Engineer: A phenylalanine set among aspartates and glycines in a loop marks this site on the plasmid pRiA4b Orf3-like domain-containing protein. The binder is a nanobody, numbered sequentially rather than by an antibody scheme.

The target is: MSLNTTAVRIKVSLKDVKPEVMRRLVVPVTLRLDRLHLTLQAAFGWTNSHLFEFFAGEVRWGIPDPDGDFGPQPIDARKARLSDIVQETGAKTIHYLYDFGDSWDHVIKLEKWFDNTTTEGLPLLLEAAGRCPPEDVGGAPGYAEYLDAIGDPAHPEHHHMRLWGPERFDPNVVDWTALEAAVNALSGGWKPRRRSTRLT

The starting nanobody is: QLQLVESGGGLVQAGGSLRLSCTASGSGYVMGWFRQGPGKEREFVASILWRIGRTYYVDSVKGRFTISRDNAKNTLYLQMNSLKSEDTAVYYCAAMTSSKTSRYQHWGKGTRVTVSS

Predicted complex (target, then binder):
């Protein structure tokens, strides 16, 4: 099976979030990790306004910042691919951390590998359950408090949280058309080039 | 204004242990320990993501130092075991309160650790 045409079905779930927030996708195994980051942003409905990191065990991929205060540097996600994680670690589960403050941990499970003969039309969104939490809601604990507040008119923060968050937020309703369109926009823009352009 | 106060430094023999504490007036998104040895630049030691407890260490302390937190007390800890003379430094507590940068905005004044041979 050639990695150049190998795809994998992945199931991605937000850890510690209820009701379940899950996306299932097909991605090329050669997809760069910075592009997997953008794929997950689109598939969930995040706004790409915070830092991110992939990890499997103690190995990390992200955007290096050697001038920053954050000690050891991750492997550069712009130069690494999903297949590199699997080859280096043997991991069946990969974590995608978005927003170091809210600390949204996306658990990525690699489900099925197959030869797709081409990677055109990938990434592809297959399934979505649960609406993505609002940005900056305070991670999984803050989201639980947010849902309690908006769901109970007697809650002291009811009015404030309904104005703060999206109008008529329903955690069980997914705008499939919007998510699918966002993912398709990425796959449409990432078509393989047939003539090599040398990058310096 | 987030205030950070370190304590627990002291003189200890090589092979010994110390536990540093950092009491904070509130929590940052990421909290960490740095150290500055004699004639050296300040270096990263360890950090913890406050909400989920994921930890990071510089290689020279892995297996010997443990960072932890007590959310209820807004307190950060550094358990230092198997101390070596090269661990002698002033240890600083630091906090990130902006999730849009990899820089720490708040720093304590430090606590001195001296490891004697």
């Amino acid at each position: 099976m050639s990695l150049n045409t190998t795809a994998v079905r992945i199931k991605v779930s937000l850890k510690d979030v209820k009701p379940e927030v899950m996306r299932r996708l097909v991605v090329p195994v050669t997809l760069r990790l910075d592009r997997l980051h953008l794929t997950l942003q689109a598939a969930f409905g995040w706004t790409n306004s915070h830092l991110f990191e992939f990890f499997a065990g103690e190995v990390r991929w992200g955007i290096p910042d050697p001038d920053g205060d954050f000690g050891p540097q991750p492997i550069d996600a712009r130069k690494a691919r999903l297949s590199d994680i699997v080859q280096e670690t043997g991991a069946k589960t990969i974590h995608y951390l978005y927003d170091f403050g809210d600390s949204w941990d996306h658990v990525i499970k690699l489900e099925k590998w197959f030869d797709n003969t081409t990677t055109e039309g990938l990434p592809l969104l297959l399934e979505a359950a649960g609406r993505c939490p609002p940005e900056d809601v305070g991670g999984a604990p803050g989201y639980a408090e947010y849902l309690d507040a908006i769901g109970d008119p007697a809650h002291p923060e009811h009015h404030h949280m309904r104005l703060w968050g999206p109008e008529r937020f329903d955690p069980n309703v997914v705008d499939w058309t919007a998510l699918e369109a966002a993912v398709n926009a990425l796959s449409g823009g990432w078509k393989p080039r047939r003539r090599s352009t040398r990058l310096t | 204004q987030l205030q950070l106060v370190e304590s627990g430094g002291g003189l200890v023999q090589a092979g010994g242990s110390l536990r540093l504490s950092c009491t904070a007036s509130g929590s940052g998104y990421v909290m960490g320990w740095f150290r500055q040895g004699p004639g050296k630049e300040r270096e990263f030691v360890a950090s913890i993501l406050w909400r989920i407890g994921r930890t990071y260490y510089v290689d020279s302390v892995k297996g010997r130092f443990t960072i932890s937190r007590d959310n209820a007390k807004n307190t950060l800890y550094l358990q230092m075991n198997s101390l070596k003379s090269e661990d002698t430094a002033v240890y600083y507590c630091a906090a990130m309160t902006s999730s849009k940068t990899s820089r720490y905005q708040h720093w304590g004044k430090g606590t001195r650790v001296t490891v004697s041979s």

Analyst: Every structure and binding outcome here is computed, and none is measured. Each variant is compared with its parent, the best design up to that point.

Engineer: Binder Arg54 forms a salt bridge with target Glu53 and lies against Phe55, close to the like charge of Arg60. What does Arg54Phe do?

Analyst: It is predicted to bind far worse, with no reliable pose to inspect. Phenylalanine cannot pair with the glutamate's charge, which may be why.

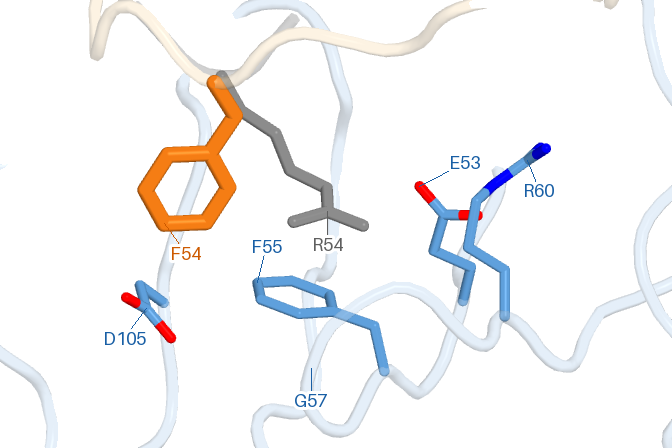
Arg54Phe is shown near target Glu53, Phe55 and Arg60, with the old side chain gray, the new one orange and the target's residues blue. Dashes in these pictures mark polar contacts in a single prediction; some don't hold up in repeat predictions, and the text doesn't count them.

Engineer: And Arg103Tyr? The arginine hydrogen-bonds to the backbone of target Asp67 and touches Gly68 and Asp69.

Analyst: The replacement is predicted to be harmless but no help, so the parent stays. Tyrosine rests on target Asp67 and Gly68, perhaps making up for the hydrogen bond.

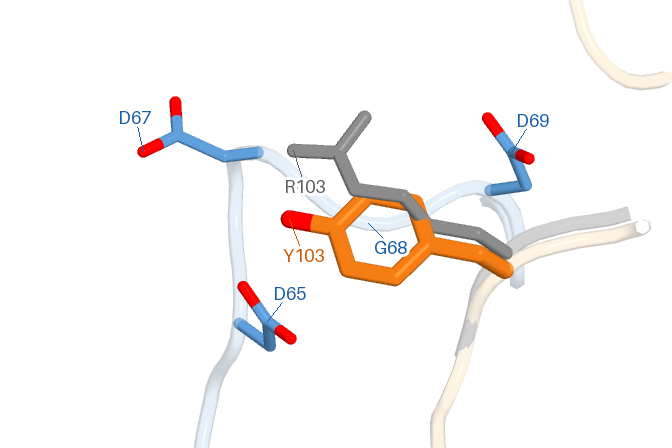
Arg103Tyr is shown beside target Asp67, Gly68 and Asp69.

Engineer: Binder Ser102 hydrogen-bonds to target Asp65 and pairs backbone to backbone with Asp69. How does Ser102Pro fare?

Analyst: The modelled interface deteriorates. The backbone pairing survives, but the bond to target Asp65 goes, as does one from binder Ser99 to target His50. Proline seems to offer too little in return, although binder Val30 now reaches target Phe70.

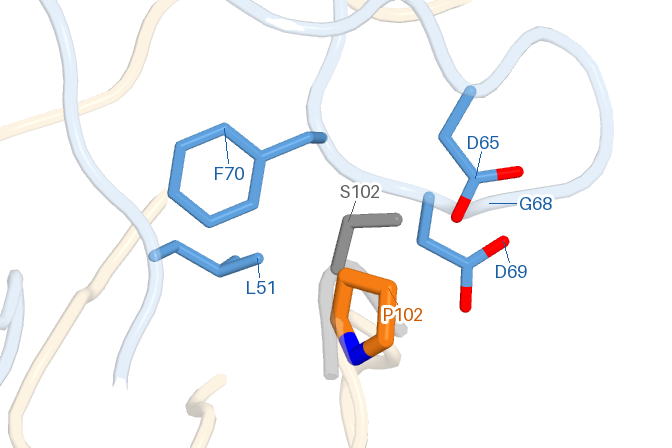
Ser102Pro appears with target Asp65, Asp69 and Phe70.

Engineer: What about Ser99Thr with Ser102Tyr, replacing the serines that bond to target His50 and Asp65?

Analyst: This variant is predicted to bind better and becomes the parent. Tyr102 keeps the backbone pairing and nestles against target Leu51, Phe70 and Phe100, while Thr99 only grazes Leu51, Asp99 and Gly101. Binder Lys62 loses its salt bridge to target Glu58. A ring plausibly suits that hydrophobic cluster, but neither replacement can take sole credit.

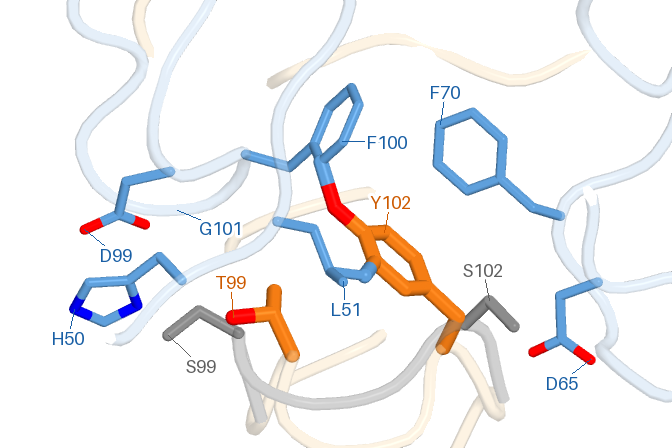
Ser99Thr and Ser102Tyr are shown among target His50, Leu51, Phe70 and Phe100.

Engineer: Binder Leu49 leans on target Phe100, and Arg54 still pairs with target Glu53. What of Leu49Thr plus Arg54Phe?

Analyst: Together they are expected to reduce affinity sharply, and no dependable pose emerges. Arg54Phe is damaging alone, so the threonine's effect is unknown.

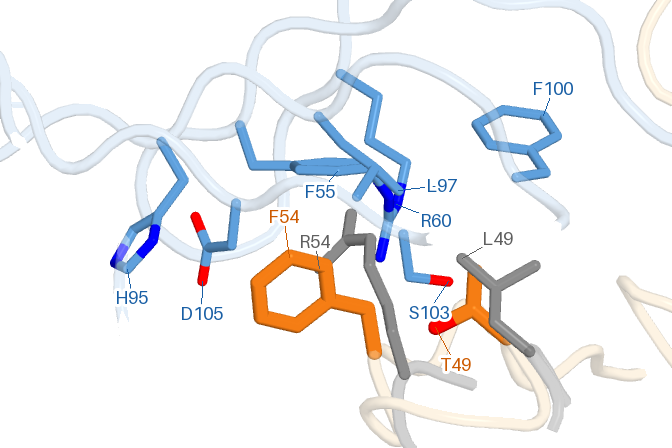
Leu49Thr and Arg54Phe are shown near target Phe55, Arg60 and Phe100.

Engineer: Suppose Val30Phe accompanies Arg103Asn. In this parent, the valine touches target Phe100, and the arginine meets target Asp67 and Gly68 and forms a salt bridge with Asp69.

Analyst: The pair is predicted to be very harmful. Phe30 contacts target Phe70 and Phe100, but Asn103 only skims the acidic loop, and binder Arg54 loses its salt bridge to target Glu53. The missing charge pairs could explain it, though the blame cannot be divided.

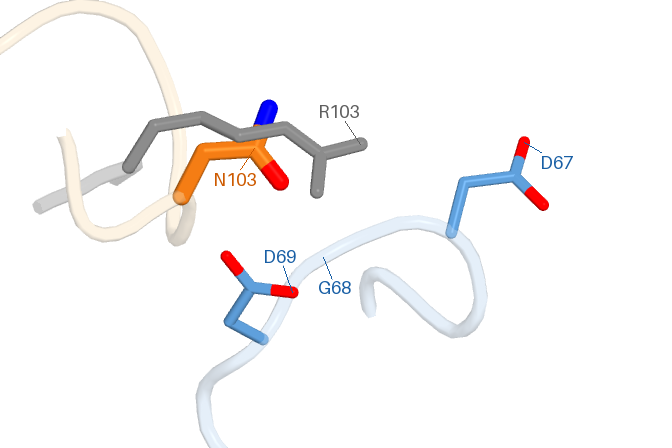
Arg103Asn appears beside target Asp67, Gly68 and Asp69.

Engineer: How about Arg54Thr, a small polar residue where arginine meets target Glu53 and Phe55?

Analyst: The modelled interface deteriorates badly. Threonine makes no lasting contact and is probably too short to reach. Binder Leu49 also parts from target Phe100, and binder Tyr56 stops resting on target Glu53.

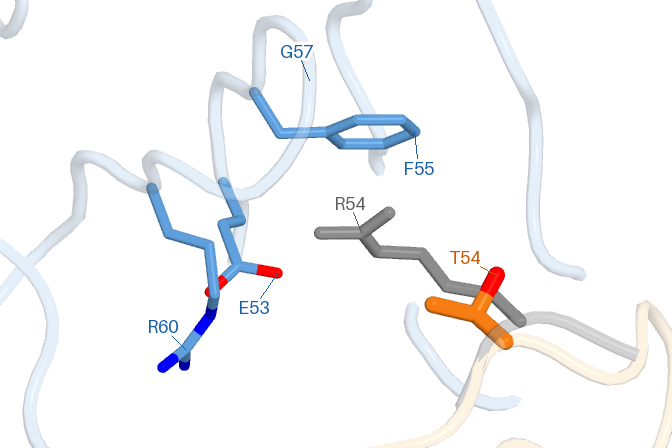
Arg54Thr is shown with target Glu53, Phe55 and Arg60.

Engineer: What does Val30Tyr do to the valine's place against target Phe100?

Analyst: The variant is predicted to bind much worse. Tyr30 keeps that contact and hydrogen-bonds to target Glu53 and Arg60, but neighbouring contacts rearrange and binder Arg54 loses its salt bridge. The bridge also disappears in the Phe30 variant, suggesting that a ring here crowds an existing interaction.

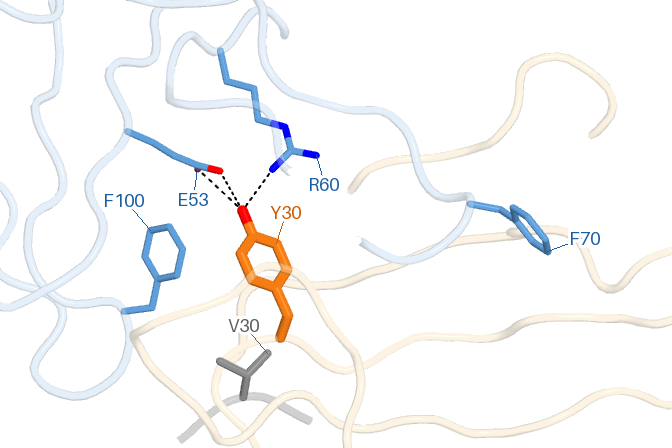
Val30Tyr appears among target Glu53, Arg60, Phe70 and Phe100.

Engineer: Binder Arg51 hydrogen-bonds to the backbones of target Gly101 and Gly138 and touches Asp102. What happens with Arg51Ile?

Analyst: It is expected to enhance affinity and is carried forward. Isoleucine gives up the hydrogen bonds and sits against target Asp102 and Pro141. A compact nonpolar side chain may suit the proline ring and cost less to immobilize and strip of water than arginine.

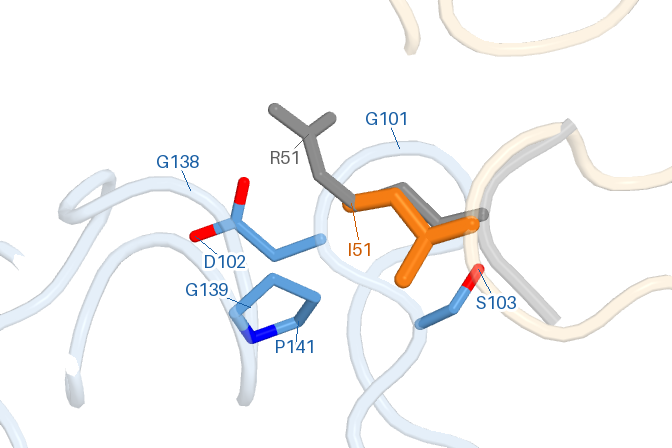
Arg51Ile is shown near target Gly101, Asp102, Gly138 and Pro141.

Engineer: Binder Tyr104 lies against target Asp69 and bonds to it through its own backbone. And Tyr104Arg?

Analyst: That is predicted to be severely harmful, leaving no trustworthy pose. Even beside an aspartate, positive charge apparently cannot stand in for the ring.

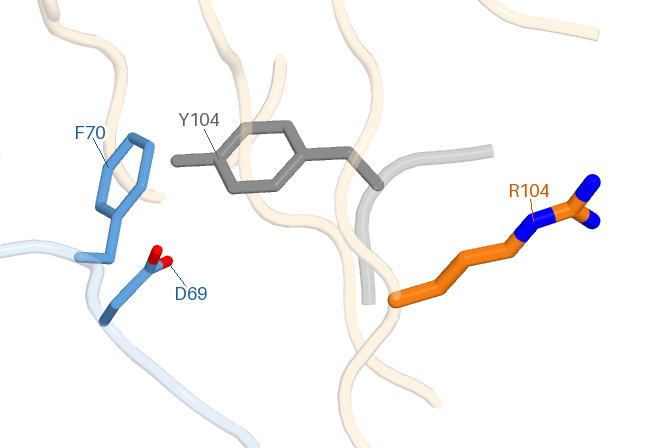
Tyr104Arg appears with target Asp69 and Phe70.

Engineer: Binder Lys100 just brushes target Leu51. What follows from Lys100Met?

Analyst: Predicted binding is about unchanged, and lysine stays. Methionine only grazes target Ser49 and His50, so this side chain probably matters little. Binder Thr99 loses the hydrogen bonds it makes in this parent to target Asp99 and Gly101, at no evident cost.

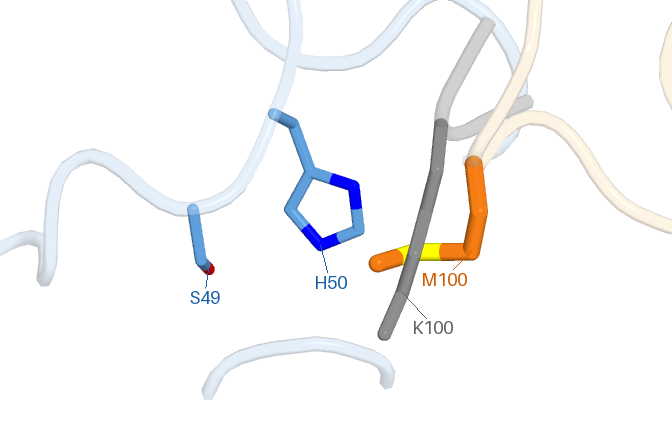
Lys100Met is shown beside target Ser49 and His50.

Engineer: What about Tyr56Ser? The tyrosine hydrogen-bonds to target Glu53 and presses against it, Arg60 and Phe70.

Analyst: It is predicted to bind far worse, and its pose is uncertain. Serine retains a hydroxyl but presumably lacks the reach and broad surface of the ring.

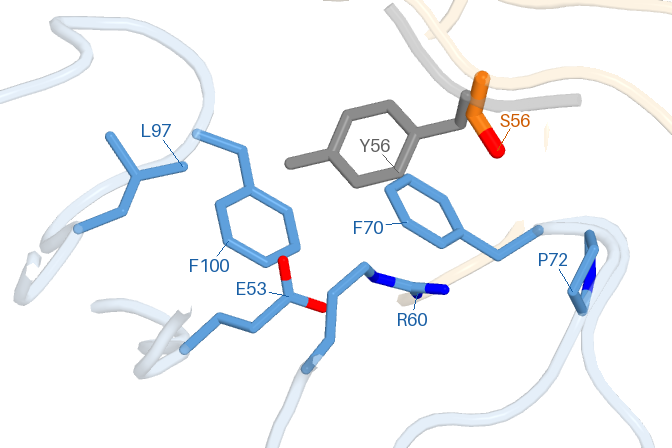
Tyr56Ser appears among target Glu53, Arg60 and Phe70.

Engineer: And Tyr104Val, with a branched side chain replacing the ring against target Asp69?

Analyst: The modelled interface deteriorates greatly. Valine keeps the backbone bond and touches target Asp69 and Phe70, so its own contacts do not explain the drop. Binder Val30 and Leu49 both leave target Phe100, which may contribute.

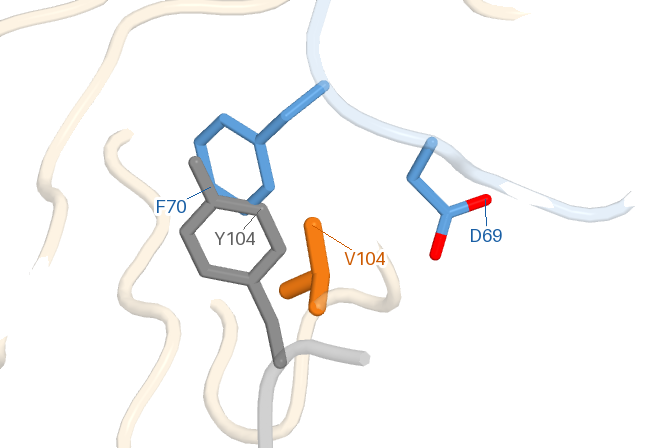
Tyr104Val is shown with target Asp69 and Phe70.

Engineer: Binder Leu49 now touches target Leu97 and Phe100, while Ile51 meets target Asp102 and Pro141. How do Leu49Phe and Ile51Arg fare together?

Analyst: They are expected to reduce affinity greatly. Phe49 adds target Phe70, and Arg51 trades the proline contact for bonds to the backbones of target Asp102 and Gly138. Binder Arg54 loses its salt bridge. Undoing a favorable replacement probably hurts, and the larger ring may disturb its neighbours.

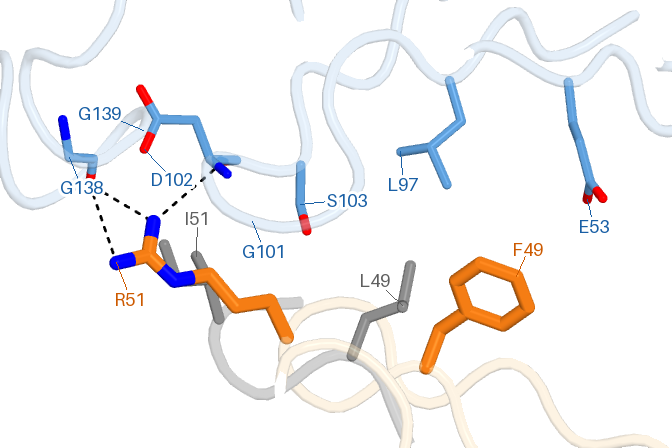
Leu49Phe and Ile51Arg appear near target Leu97, Asp102 and Gly138.

Engineer: Binder Tyr29 rests on target Gly101. What does Tyr29Ala do?

Analyst: It is predicted to be helpful, and this variant becomes the parent. Alanine touches the same glycine, so the ring seems unnecessary, though the contacts do not explain the gain.

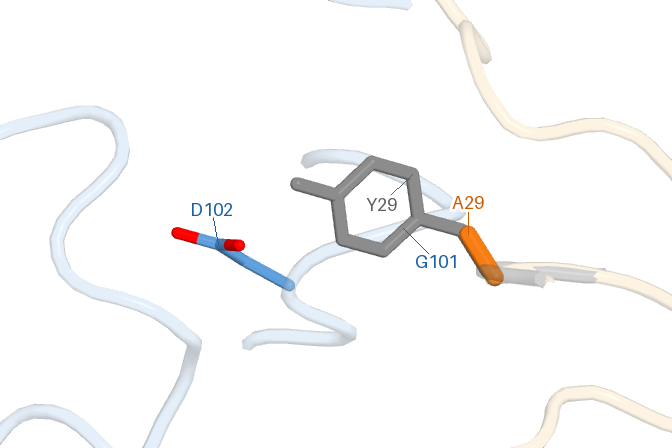
Tyr29Ala is shown beside target Gly101 and Asp102.

Engineer: Consider Tyr56Gln with Tyr104Lys. The first tyrosine engages target Glu53 and Arg60, the second Asp69.

Analyst: The variant is predicted to bind much worse, and the nanobody shifts. Gln56 hydrogen-bonds to target Arg60 but leaves Glu53, Lys104 finds no stable partner, and binder Val30 and Leu49 lose target Phe100. Either missing ring could be responsible.

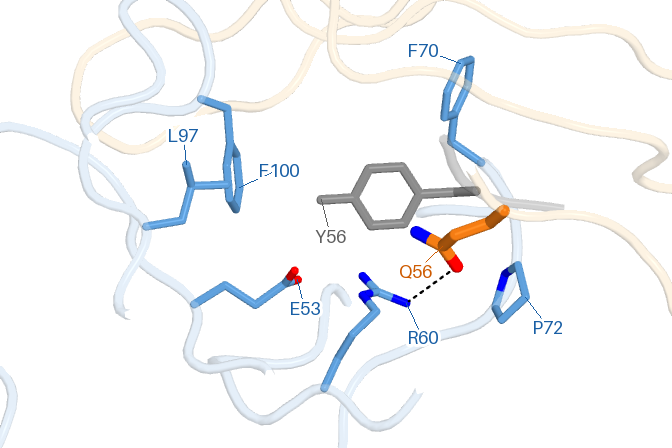
Tyr56Gln appears with target Glu53, Arg60 and Phe70.

Engineer: What of Thr101Val with Tyr104Leu? The threonine scarcely reaches target Leu51, and the tyrosine lies on Asp69.

Analyst: This combination is predicted to be very harmful. Val101 has no persistent contact, Leu104 keeps the backbone bond and touches target Asp69 and Phe70, and binder Thr99 loses target Phe100. The resemblance to Tyr104Val points to the missing tyrosine, without ruling out a cost from Val101.

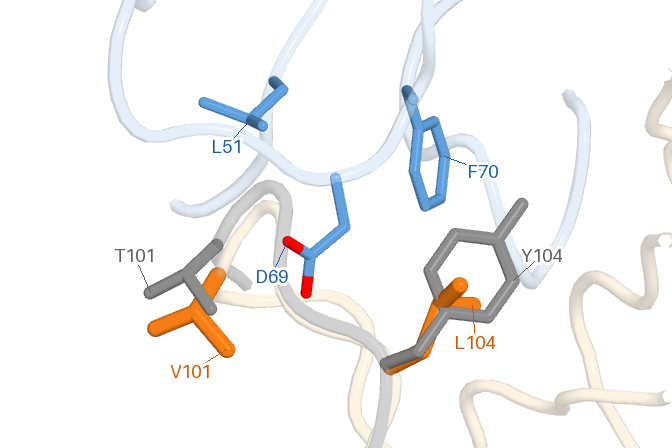
Thr101Val and Tyr104Leu are shown near target Leu51, Asp69 and Phe70.

Engineer: And Arg54Leu, where the arginine pairs with target Glu53 and lies along Phe55?

Analyst: It is expected to reduce affinity. Leucine keeps the Phe55 contact without the salt bridge, and binder Tyr56 no longer rests on target Glu53, although binder Lys62 regains target Glu58. As with phenylalanine and threonine here, the lost charge pair is a likely cause.

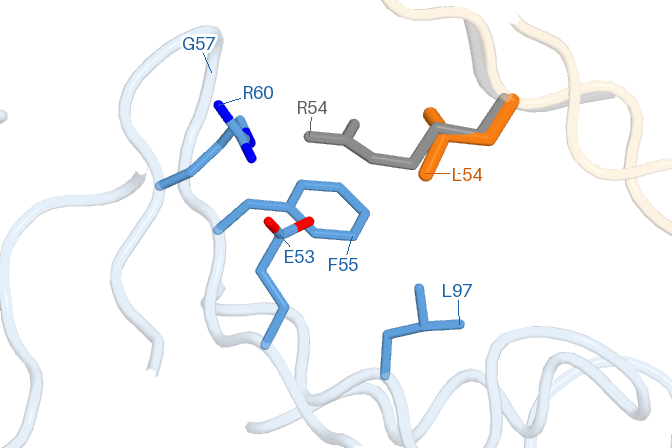
Arg54Leu appears beside target Glu53, Phe55 and Arg60.

Engineer: Which design ranks highest overall?

Analyst: The one carrying Tyr29Ala, Arg51Ile, Ser99Thr and Ser102Tyr. It is predicted to bind far better than the start, with a confidently modelled interface.

Its sequence is: QLQLVESGGGLVQAGGSLRLSCTASGSGAVMGWFRQGPGKEREFVASILWIIGRTYYVDSVKGRFTISRDNAKNTLYLQMNSLKSEDTAVYYCAAMTSTKTYRYQHWGKGTRVTVSS

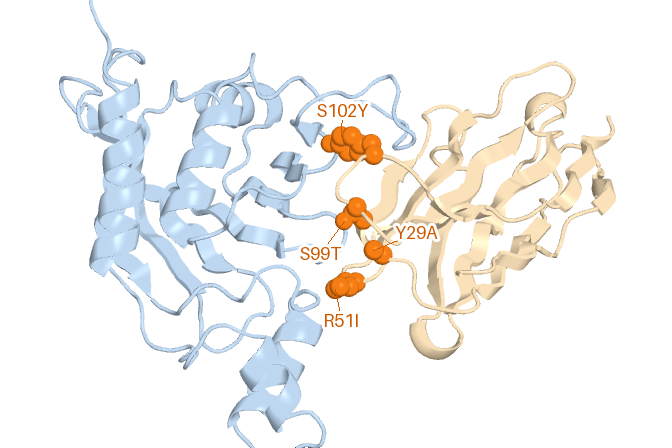
The whole final complex is shown with the target pale blue, the binder pale orange and the side chains that differ from the start as orange spheres.

Engineer: What does this target want from a binder?

Analyst: Against the target's strands, the predictions favor binder Arg54 and Tyr56, which offer target Glu53 a positive charge and a hydroxyl on a broad ring. At the acidic loop they favor binder Tyr104 against target Asp69, and Tyr102, introduced with Thr99, among target Leu51, Phe70 and Phe100. Modest nonpolar side chains suit the remaining surface: binder Val30 and Leu49 on target Phe100, Ile51 by target Pro141, and Ala29 on target Gly101. Binder positions 100 and 103 show some tolerance, accepting methionine and tyrosine respectively.

The predictions argue against removing the charge at binder position 54, trading the tyrosines at 56 or 104 for nonaromatic residues, and putting a ring at 30. Added contacts do not appear to pay when they displace the salt bridge to target Glu53 or the packing around target Phe100.